Client: The target is an ACT domain-containing protein from Xanthobacteraceae: MAYRLRLEVHGVEAAIRALDLLHRLDVAMLELETARRDDGFLVHLSYEATGQDAARHIAVRIGQIVGVKTVELVPFPPRDDALPPAAAPTAALSARC

The starting nanobody, numbered sequentially along its chain, is: QVQLQESGGGLVQPGGSLRLSCAASGRLSSSDNMSWFRQAPGKEREFVAVAARGNRLLFYADSVQGRFTVSRDDAKNTVYLQMNSLKPEDTAVYYCAIVRNILDPEKPDYWGQGTQVTVSA

Backbone model:
């Protein structure tokens, strides 16, 4: 099943540590989107987990990383229309670079 | 010694919105998570949402994911539940609770008195 986290992080180092943690846990990552904010970065991260308990466990582990301010499980796909699927191919516009 | 007081319940039509509040009187520790549960008629009490101190961790039950938003104001010792796109199956008594283990939210330490939310035409 696919899950999505909204992360508020102080700096890019915390985001890198979050991705490294997912890689070390052999968690399949699906989408990554980042945006600069006044006091850090907003990161949206989608991943696969066997269920909500496993997804929450991953979220708690990420929340323990130095520099991570907020971790919120949010809907997948996102409800915000900032990236409408009908208007643009996700492969051309996503943070897959 | 911690007392929890819910407010904001009421009657609303399907598709409508309500905002619940719960104020804690007394001291909360940094490990005290403020949460919402609900109990529909004839059903067991179920987890709805939980917020850690500082809104550091926010989790939801699958049934409300994307429709409900939890947040807390630590300066006021208050947790909020914004309920949007309400459905008749959301009809229940909603309880505020304190949970020490955010990964095992089924075992709260303290309960509020509850507030009735009714979603019907």

Consultant: Every structure and outcome here is computed, and no affinity is measured.

Client: The first step swaps binder Leu57 to Phe and Asp104 to Tyr. Leu57, in CDR2, rests on target Val60 and Val71; Asp104, in CDR3, has no lasting contact. How does affinity change?

Consultant: It probably rises sharply, making this the best design so far. Phe57 adds target Gly63, while Tyr104 stays clear. The pose shifts, bringing binder Tyr60 onto target Leu73 and binder Asp62 to target Tyr3. The ring plausibly covers the hydrophobic patch better, though neither swap is tested alone.

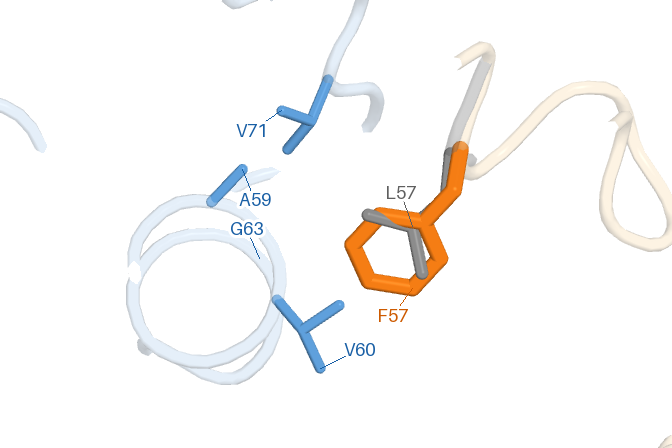
Leu57 to Phe beside target Val60, Gly63 and Val71, with the old side chain gray, the new orange and the target blue. In every panel, a dashed line is a polar contact in that particular model; the text goes by what most predictions agree on, which may be fewer bonds.

Client: Next come Arg56 to Trp, Phe57 to Leu, Leu58 to Asn and Pro105 to Gln. Binder Arg56 hydrogen-bonds to the backbone of target Gly63, and binder residues 56 and 58 pair backbones with target Val71 and Leu73. Pro105 touches target Arg56. Does this variant retain less affinity?

Consultant: Yes, far less is predicted, and no reliable pose emerges. CDR2 binds along the edge of a target strand, and changing three consecutive residues may unsettle that pairing.

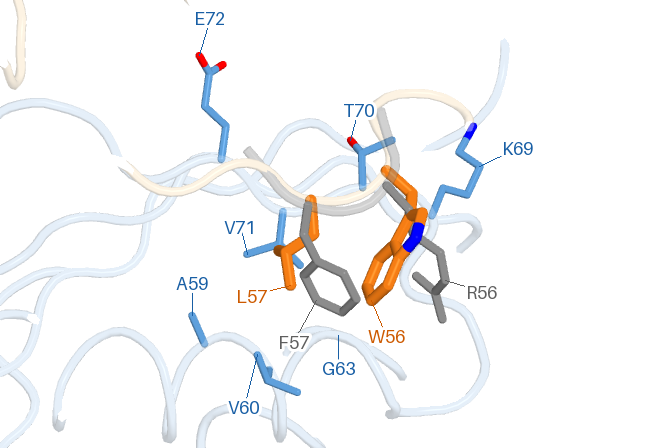
Arg56 to Trp and Phe57 to Leu, overlaid on the earlier pose near target Val60, Gly63 and Val71.

Client: Take Phe57 to Leu with Asn101 to Asp, Tyr104 to Arg and Lys107 to Arg. Of these, only Phe57 touches the target, at Val60, Gly63 and Val71. Weaker or stronger?

Consultant: Much weaker, by prediction. Leu57 keeps the valines but loses Gly63, and the new contacts of binder Tyr60 and Asp62 vanish. That fits a preference for the ring, although the CDR3 swaps could act indirectly.

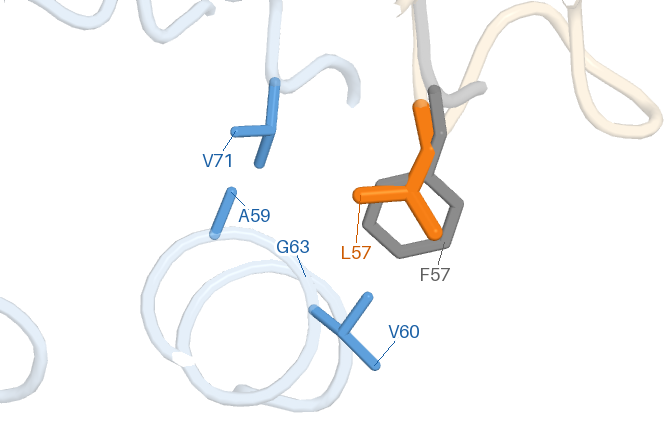
Phe57 to Leu beside target Val60, Gly63 and Val71.

Client: What do Leu58 to Pro and Leu103 to Asp do to affinity? Leu58 pairs with the strand and leans on target Glu72; Leu103 lies against target His57 and Val60.

Consultant: They probably lower it greatly, leaving the placement uncertain. Proline lacks the backbone NH that strand pairing uses, and Asp offers little nonpolar surface for Val60. Either could matter.

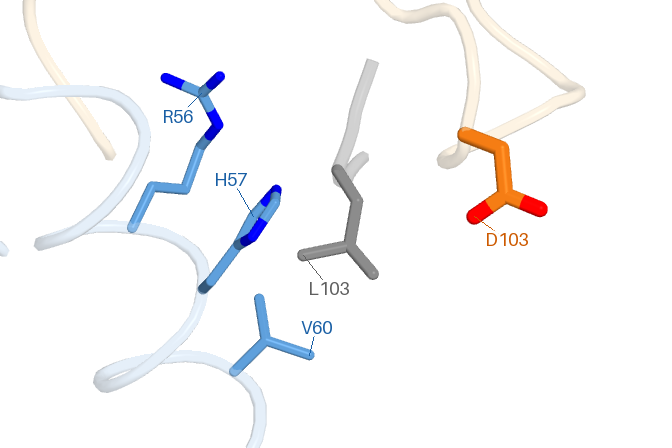
Leu103 to Asp, overlaid on the earlier pose near target Arg56, His57 and Val60.

Client: Does a variant with Phe59 to Asp and Ile102 to Val keep less affinity? Phe59 covers target Arg56, Ala59 and Val60, and the backbone of Ile102 hydrogen-bonds to target Arg56.

Consultant: Yes, it is expected to keep far less, with no dependable pose. Val is a conservative change, so the likelier cause is a charge replacing a ring on a largely nonpolar helix face.

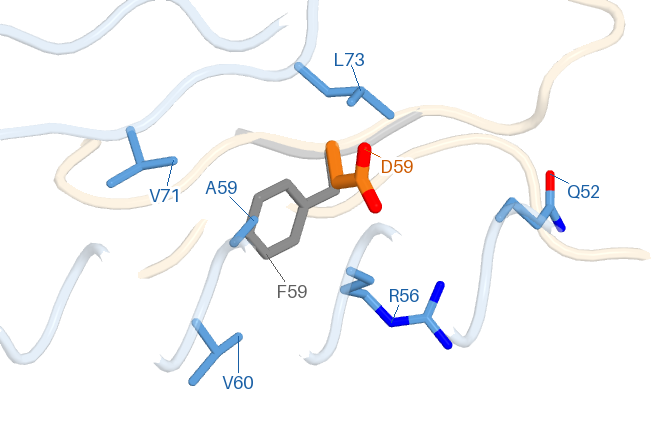
Phe59 to Asp, overlaid on the earlier pose near target Arg56, Ala59 and Val60.

Client: Now Arg56 to Asp, Phe57 to Val, Leu58 to Ile and Phe59 to Trp, the stretch gripping the target's strand and helix. Weaker or stronger?

Consultant: Far weaker in the model, which cannot place it reliably. Asp cannot donate arginine's side-chain hydrogen bond, Val covers less than Phe, and Trp may crowd the helix. Their shares cannot be separated.

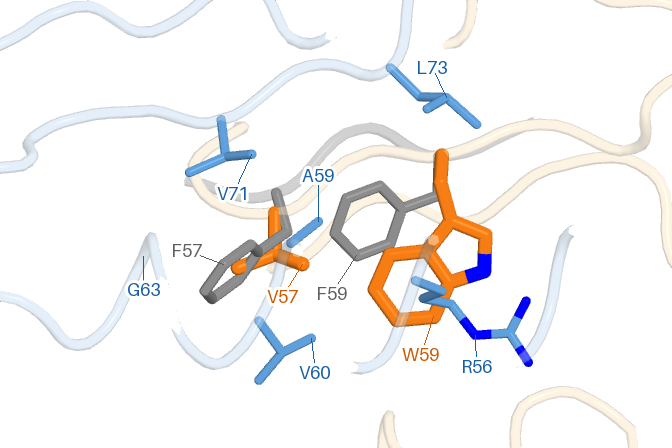
Phe59 to Trp and Phe57 to Val, overlaid on the earlier pose near target Ala59, Val60 and Val71.

Client: At those same contact positions, how do Arg56 to Lys, Phe57 to Thr, Leu58 to Arg and Phe59 to Gly affect affinity?

Consultant: They probably cut it severely, and no pose is convincing. Lys preserves the charge, but removing both rings presumably strips much of the hydrophobic cover from target Val60.

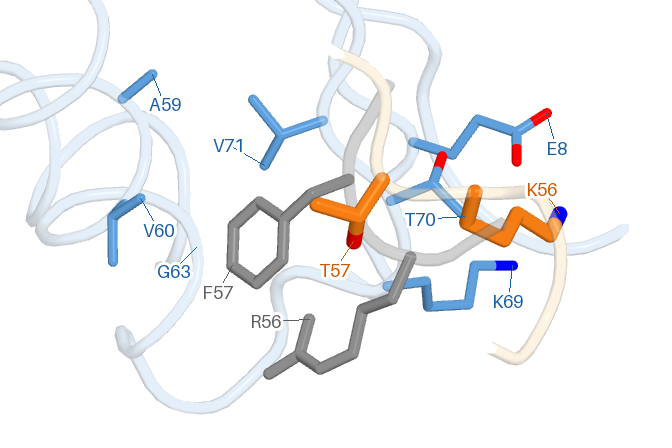
Phe57 to Thr and Arg56 to Lys, overlaid on the earlier pose near target Val60, Gly63 and Val71.

Client: Consider Arg53 to Pro and Leu103 to Glu. Arg53, in CDR2, makes no steady contact; Leu103 touches target His57 and Val60. Is less affinity retained?

Consultant: No, more is predicted, and this becomes the best design so far. Glu103 keeps both contacts, and its backbone hydrogen-bonds to target Arg56 and His57. Its charge may suit this basic patch. Pro53 touches nothing but might stiffen CDR2, so the credit is unresolved.

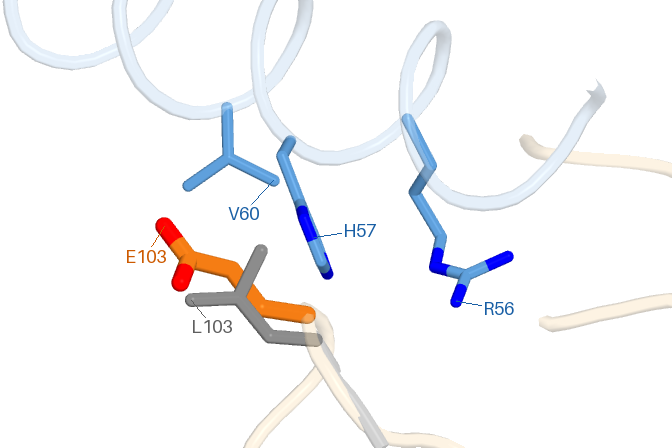
Leu103 to Glu beside target Arg56, His57 and Val60.

Client: Then Arg56 to Gln, Leu58 to Phe, Glu103 to Trp and Tyr104 to Asn. The first two sit at the target strand, Glu103 meets the helix, and Tyr104 is free. Weaker or stronger?

Consultant: The prediction is much weaker, without a trustworthy pose. Gln has less reach than Arg, and the new rings may fit poorly against strand and helix.

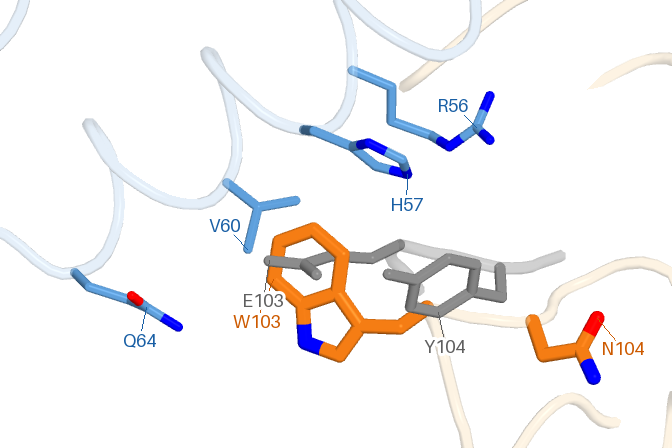
Glu103 to Trp and Tyr104 to Asn, overlaid on the earlier pose near target Arg56, His57 and Val60.

Client: How does affinity respond to Arg56 to Lys, Leu58 to Tyr, Glu103 to Arg and Glu106 to Gln? The first three hold the target's strand and helix; Glu106 has no stable partner.

Consultant: It probably falls steeply, and the pose is unresolved. Arg103 would put positive charge near target Arg56, a possible repulsion, but the CDR2 swaps are also suspects.

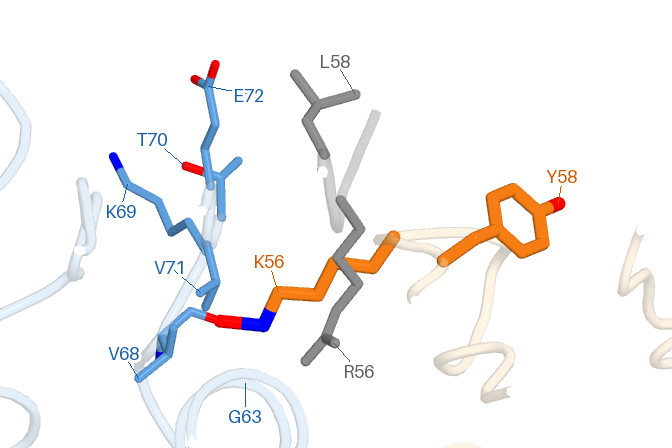
Arg56 to Lys and Leu58 to Tyr near target Gly63, Val71 and Glu72.

Client: Do Leu58 to Tyr and Tyr104 to Thr leave less affinity? Leu58 pairs with the strand beside target Glu72, while Tyr104 stays off the target.

Consultant: Yes, far less in the prediction, with no settled pose. Tyr could still make the backbone bonds, so its bulk may be the trouble, though Thr104 might alter CDR3's shape.

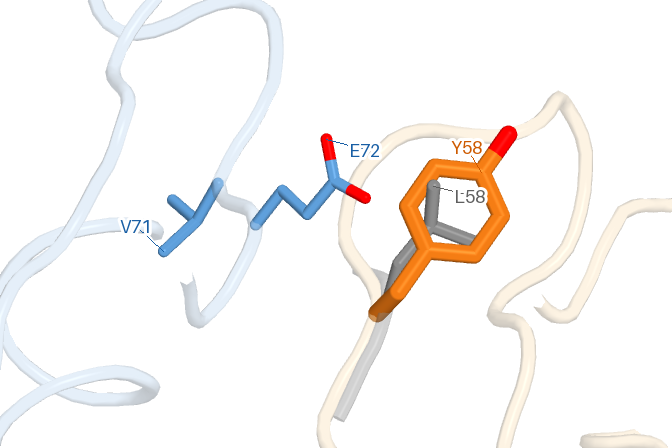
Leu58 to Tyr, overlaid on the earlier pose near target Val71 and Glu72.

Client: Arg56 to Glu and Phe57 to Tyr change the residues bonding to target Gly63 and covering target Val60 and Val71. Weaker or stronger?

Consultant: Predicted to be far weaker, and it docks unreliably. Glu cannot donate a hydrogen bond to a backbone carbonyl, and Tyr brings a hydroxyl to a nonpolar patch. Both may contribute.

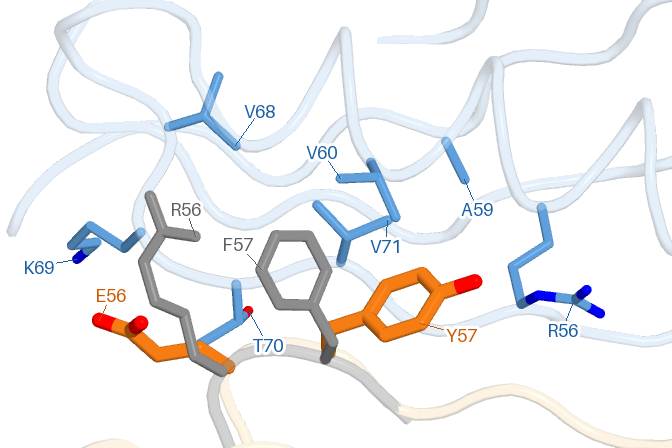
Phe57 to Tyr and Arg56 to Glu, overlaid on the earlier pose near target Val60, Lys69 and Val71.

Client: What happens to affinity with Arg56 to Thr and Ile102 to Glu? Binder Arg56 reaches target Gly63, and Ile102 bonds through its backbone to target Arg56.

Consultant: It probably drops a long way, with no clear placement. Thr seems too short to replace arginine's reach. Glu102 could keep a backbone bond, so the contacts say little about its role.

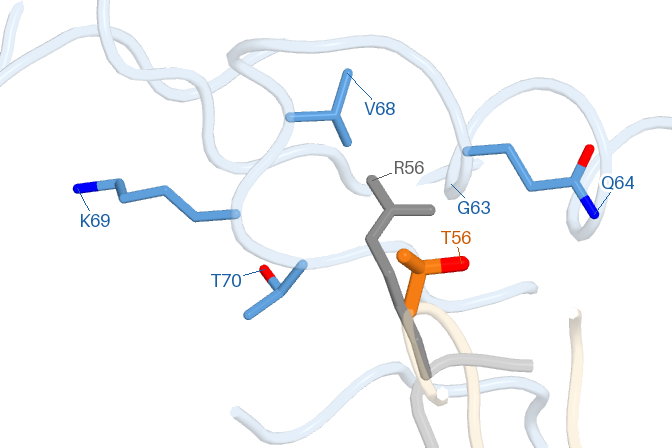
Arg56 to Thr near target Gly63, Val68 and Lys69.

Client: Take Phe57 to Tyr, Phe59 to Tyr, Glu103 to Met and Tyr104 to Thr. All but Tyr104 touch the helix around target Val60. Does the variant hold less affinity?

Consultant: Yes, much less is computed, and the pose is doubtful. Burying two hydroxyls may be costly even with both rings kept, although CDR3 changes too.

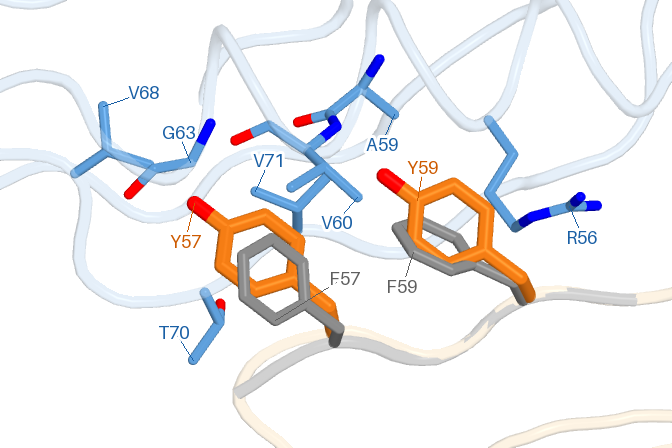
Phe57 to Tyr and Phe59 to Tyr, overlaid on the earlier pose near target Ala59, Val60 and Val71.

Client: Now Arg56 to Thr, Phe57 to Tyr, Phe59 to Ile and Ile102 to Lys. The old residues contact target Gly63, Val71, Val60 and Arg56. Weaker or stronger?

Consultant: Much weaker, as modelled, with no credible pose. The arginine and both phenylalanines go at once, and Lys102 may be repelled by target Arg56. No single cause stands out.

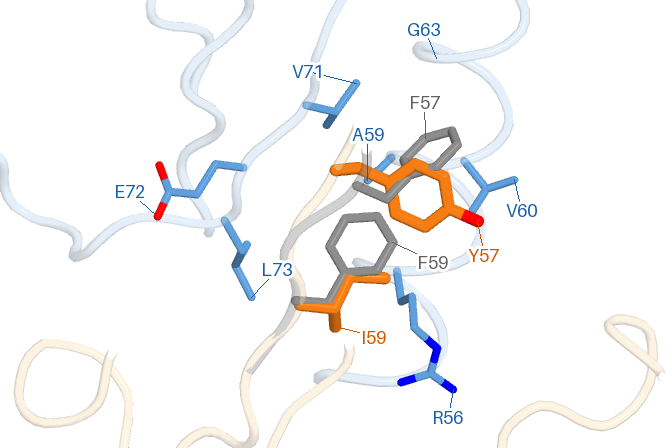
Phe59 to Ile and Phe57 to Tyr, overlaid on the earlier pose near target Ala59, Val60 and Leu73.

Client: How is affinity affected by Phe57 to Tyr, Leu58 to Val, Phe59 to Ile and Glu103 to Leu? Leu58 pairs with the strand, and the others share target Val60.

Consultant: It is probably far lower, in a shifted pose. Val58 keeps the pairing, Leu103 stays on the helix, and Tyr57 hydrogen-bonds to the backbone of target Val60. However, Ile59 misses target Ala59 and Val60, and binder Tyr60 and Gln65 stop packing on target Leu73. The lost packing may outweigh the added bond.

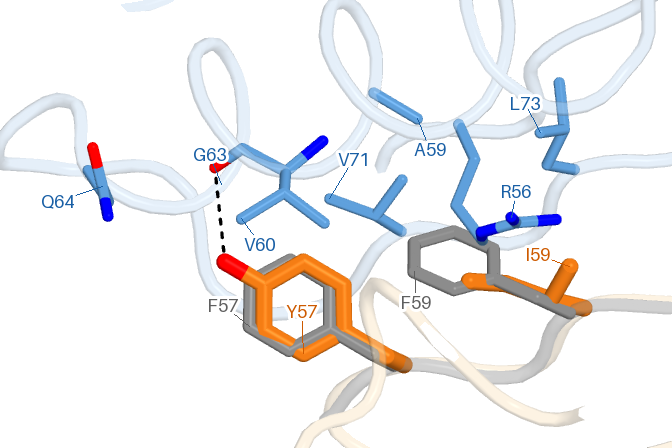
Phe57 to Tyr and Phe59 to Ile beside target Arg56, Val60 and Leu73.

Client: Is less affinity kept with Phe57 to Tyr, Phe59 to Asp, Glu103 to Asp and Tyr104 to Phe? The first three surround target Val60; Tyr104 has no regular contact.

Consultant: Yes, far less is expected, and no pose is secure. Asp59 again puts charge on nonpolar surface, and Asp103 may be too short to pack as Glu does.

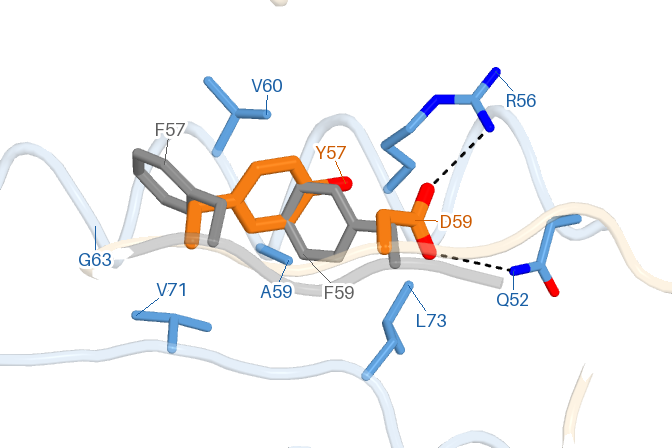
Phe57 to Tyr and Phe59 to Asp near target Ala59, Val60 and Val71.

Client: Consider Asn33 to His in CDR1, with Glu103 to Leu, Tyr104 to Asp and Pro105 to Asp. Asn33 and Tyr104 stay off the target, Glu103 meets target Arg56, His57 and Val60, and Pro105 rests on target Arg56. Weaker or stronger?

Consultant: Stronger, by prediction, so it is the best design so far. Asp105 forms a salt bridge with target Arg56 and a hydrogen bond with target His57. Leu103 keeps His57 and Val60, while His33 and Asp104 make no steady contact. The salt bridge is the likeliest explanation, though it is not isolated.

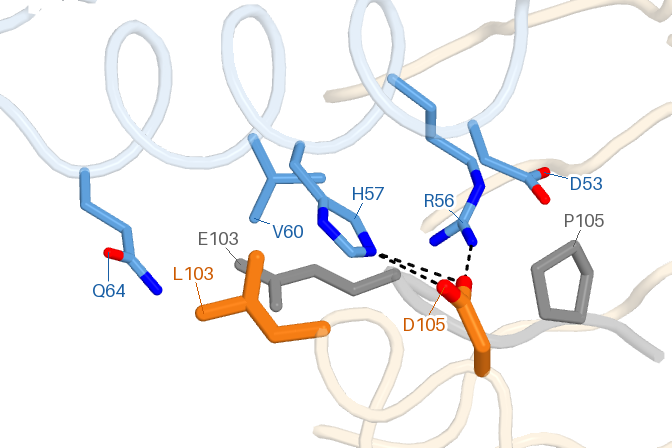
Glu103 to Leu and Pro105 to Asp beside target Arg56, His57 and Val60.

Client: Which design is best overall?

Consultant: That one, with a confidently modelled interface and far better predicted binding than the start. It carries Asn33 to His, Arg53 to Pro, Leu57 to Phe and Pro105 to Asp: QVQLQESGGGLVQPGGSLRLSCAASGRLSSSDHMSWFRQAPGKEREFVAVAAPGNRFLFYADSVQGRFTVSRDDAKNTVYLQMNSLKPEDTAVYYCAIVRNILDDEKPDYWGQGTQVTVSA

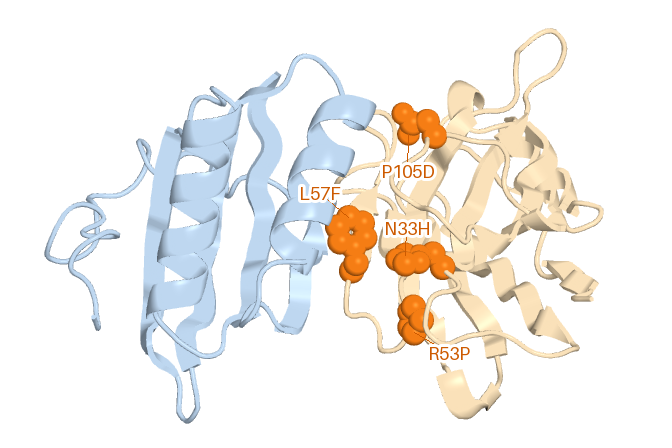
The final complex, with the target pale blue, the binder pale orange and side chains differing from the start as orange spheres.

Client: What does this target want from a binder?

Consultant: The predictions favor a CDR2 that pairs backbones with target Val71 and Leu73 through binder positions 56 and 58. Arg suits 56, finally reaching the backbone of target Val68 and Lys69, and Leu suits 58. Phe at 57 and 59 covers the nonpolar surface around target Ala59, Val60, Val71 and Leu73. Framework Tyr60, Asp62 and Gln65 extend the contact across target Tyr3, Gln52, Leu73 and Val74.

In CDR3, they favor Ile102 and either Leu or Glu at 103 against target Val60, with Asp105 facing target Arg56 and His57. They disfavor positive charge near that pair, proline or rings at 58, smaller or more polar residues at 57 and 59, and replacing binder Arg56. Because swaps always come in groups, each preference remains an inference.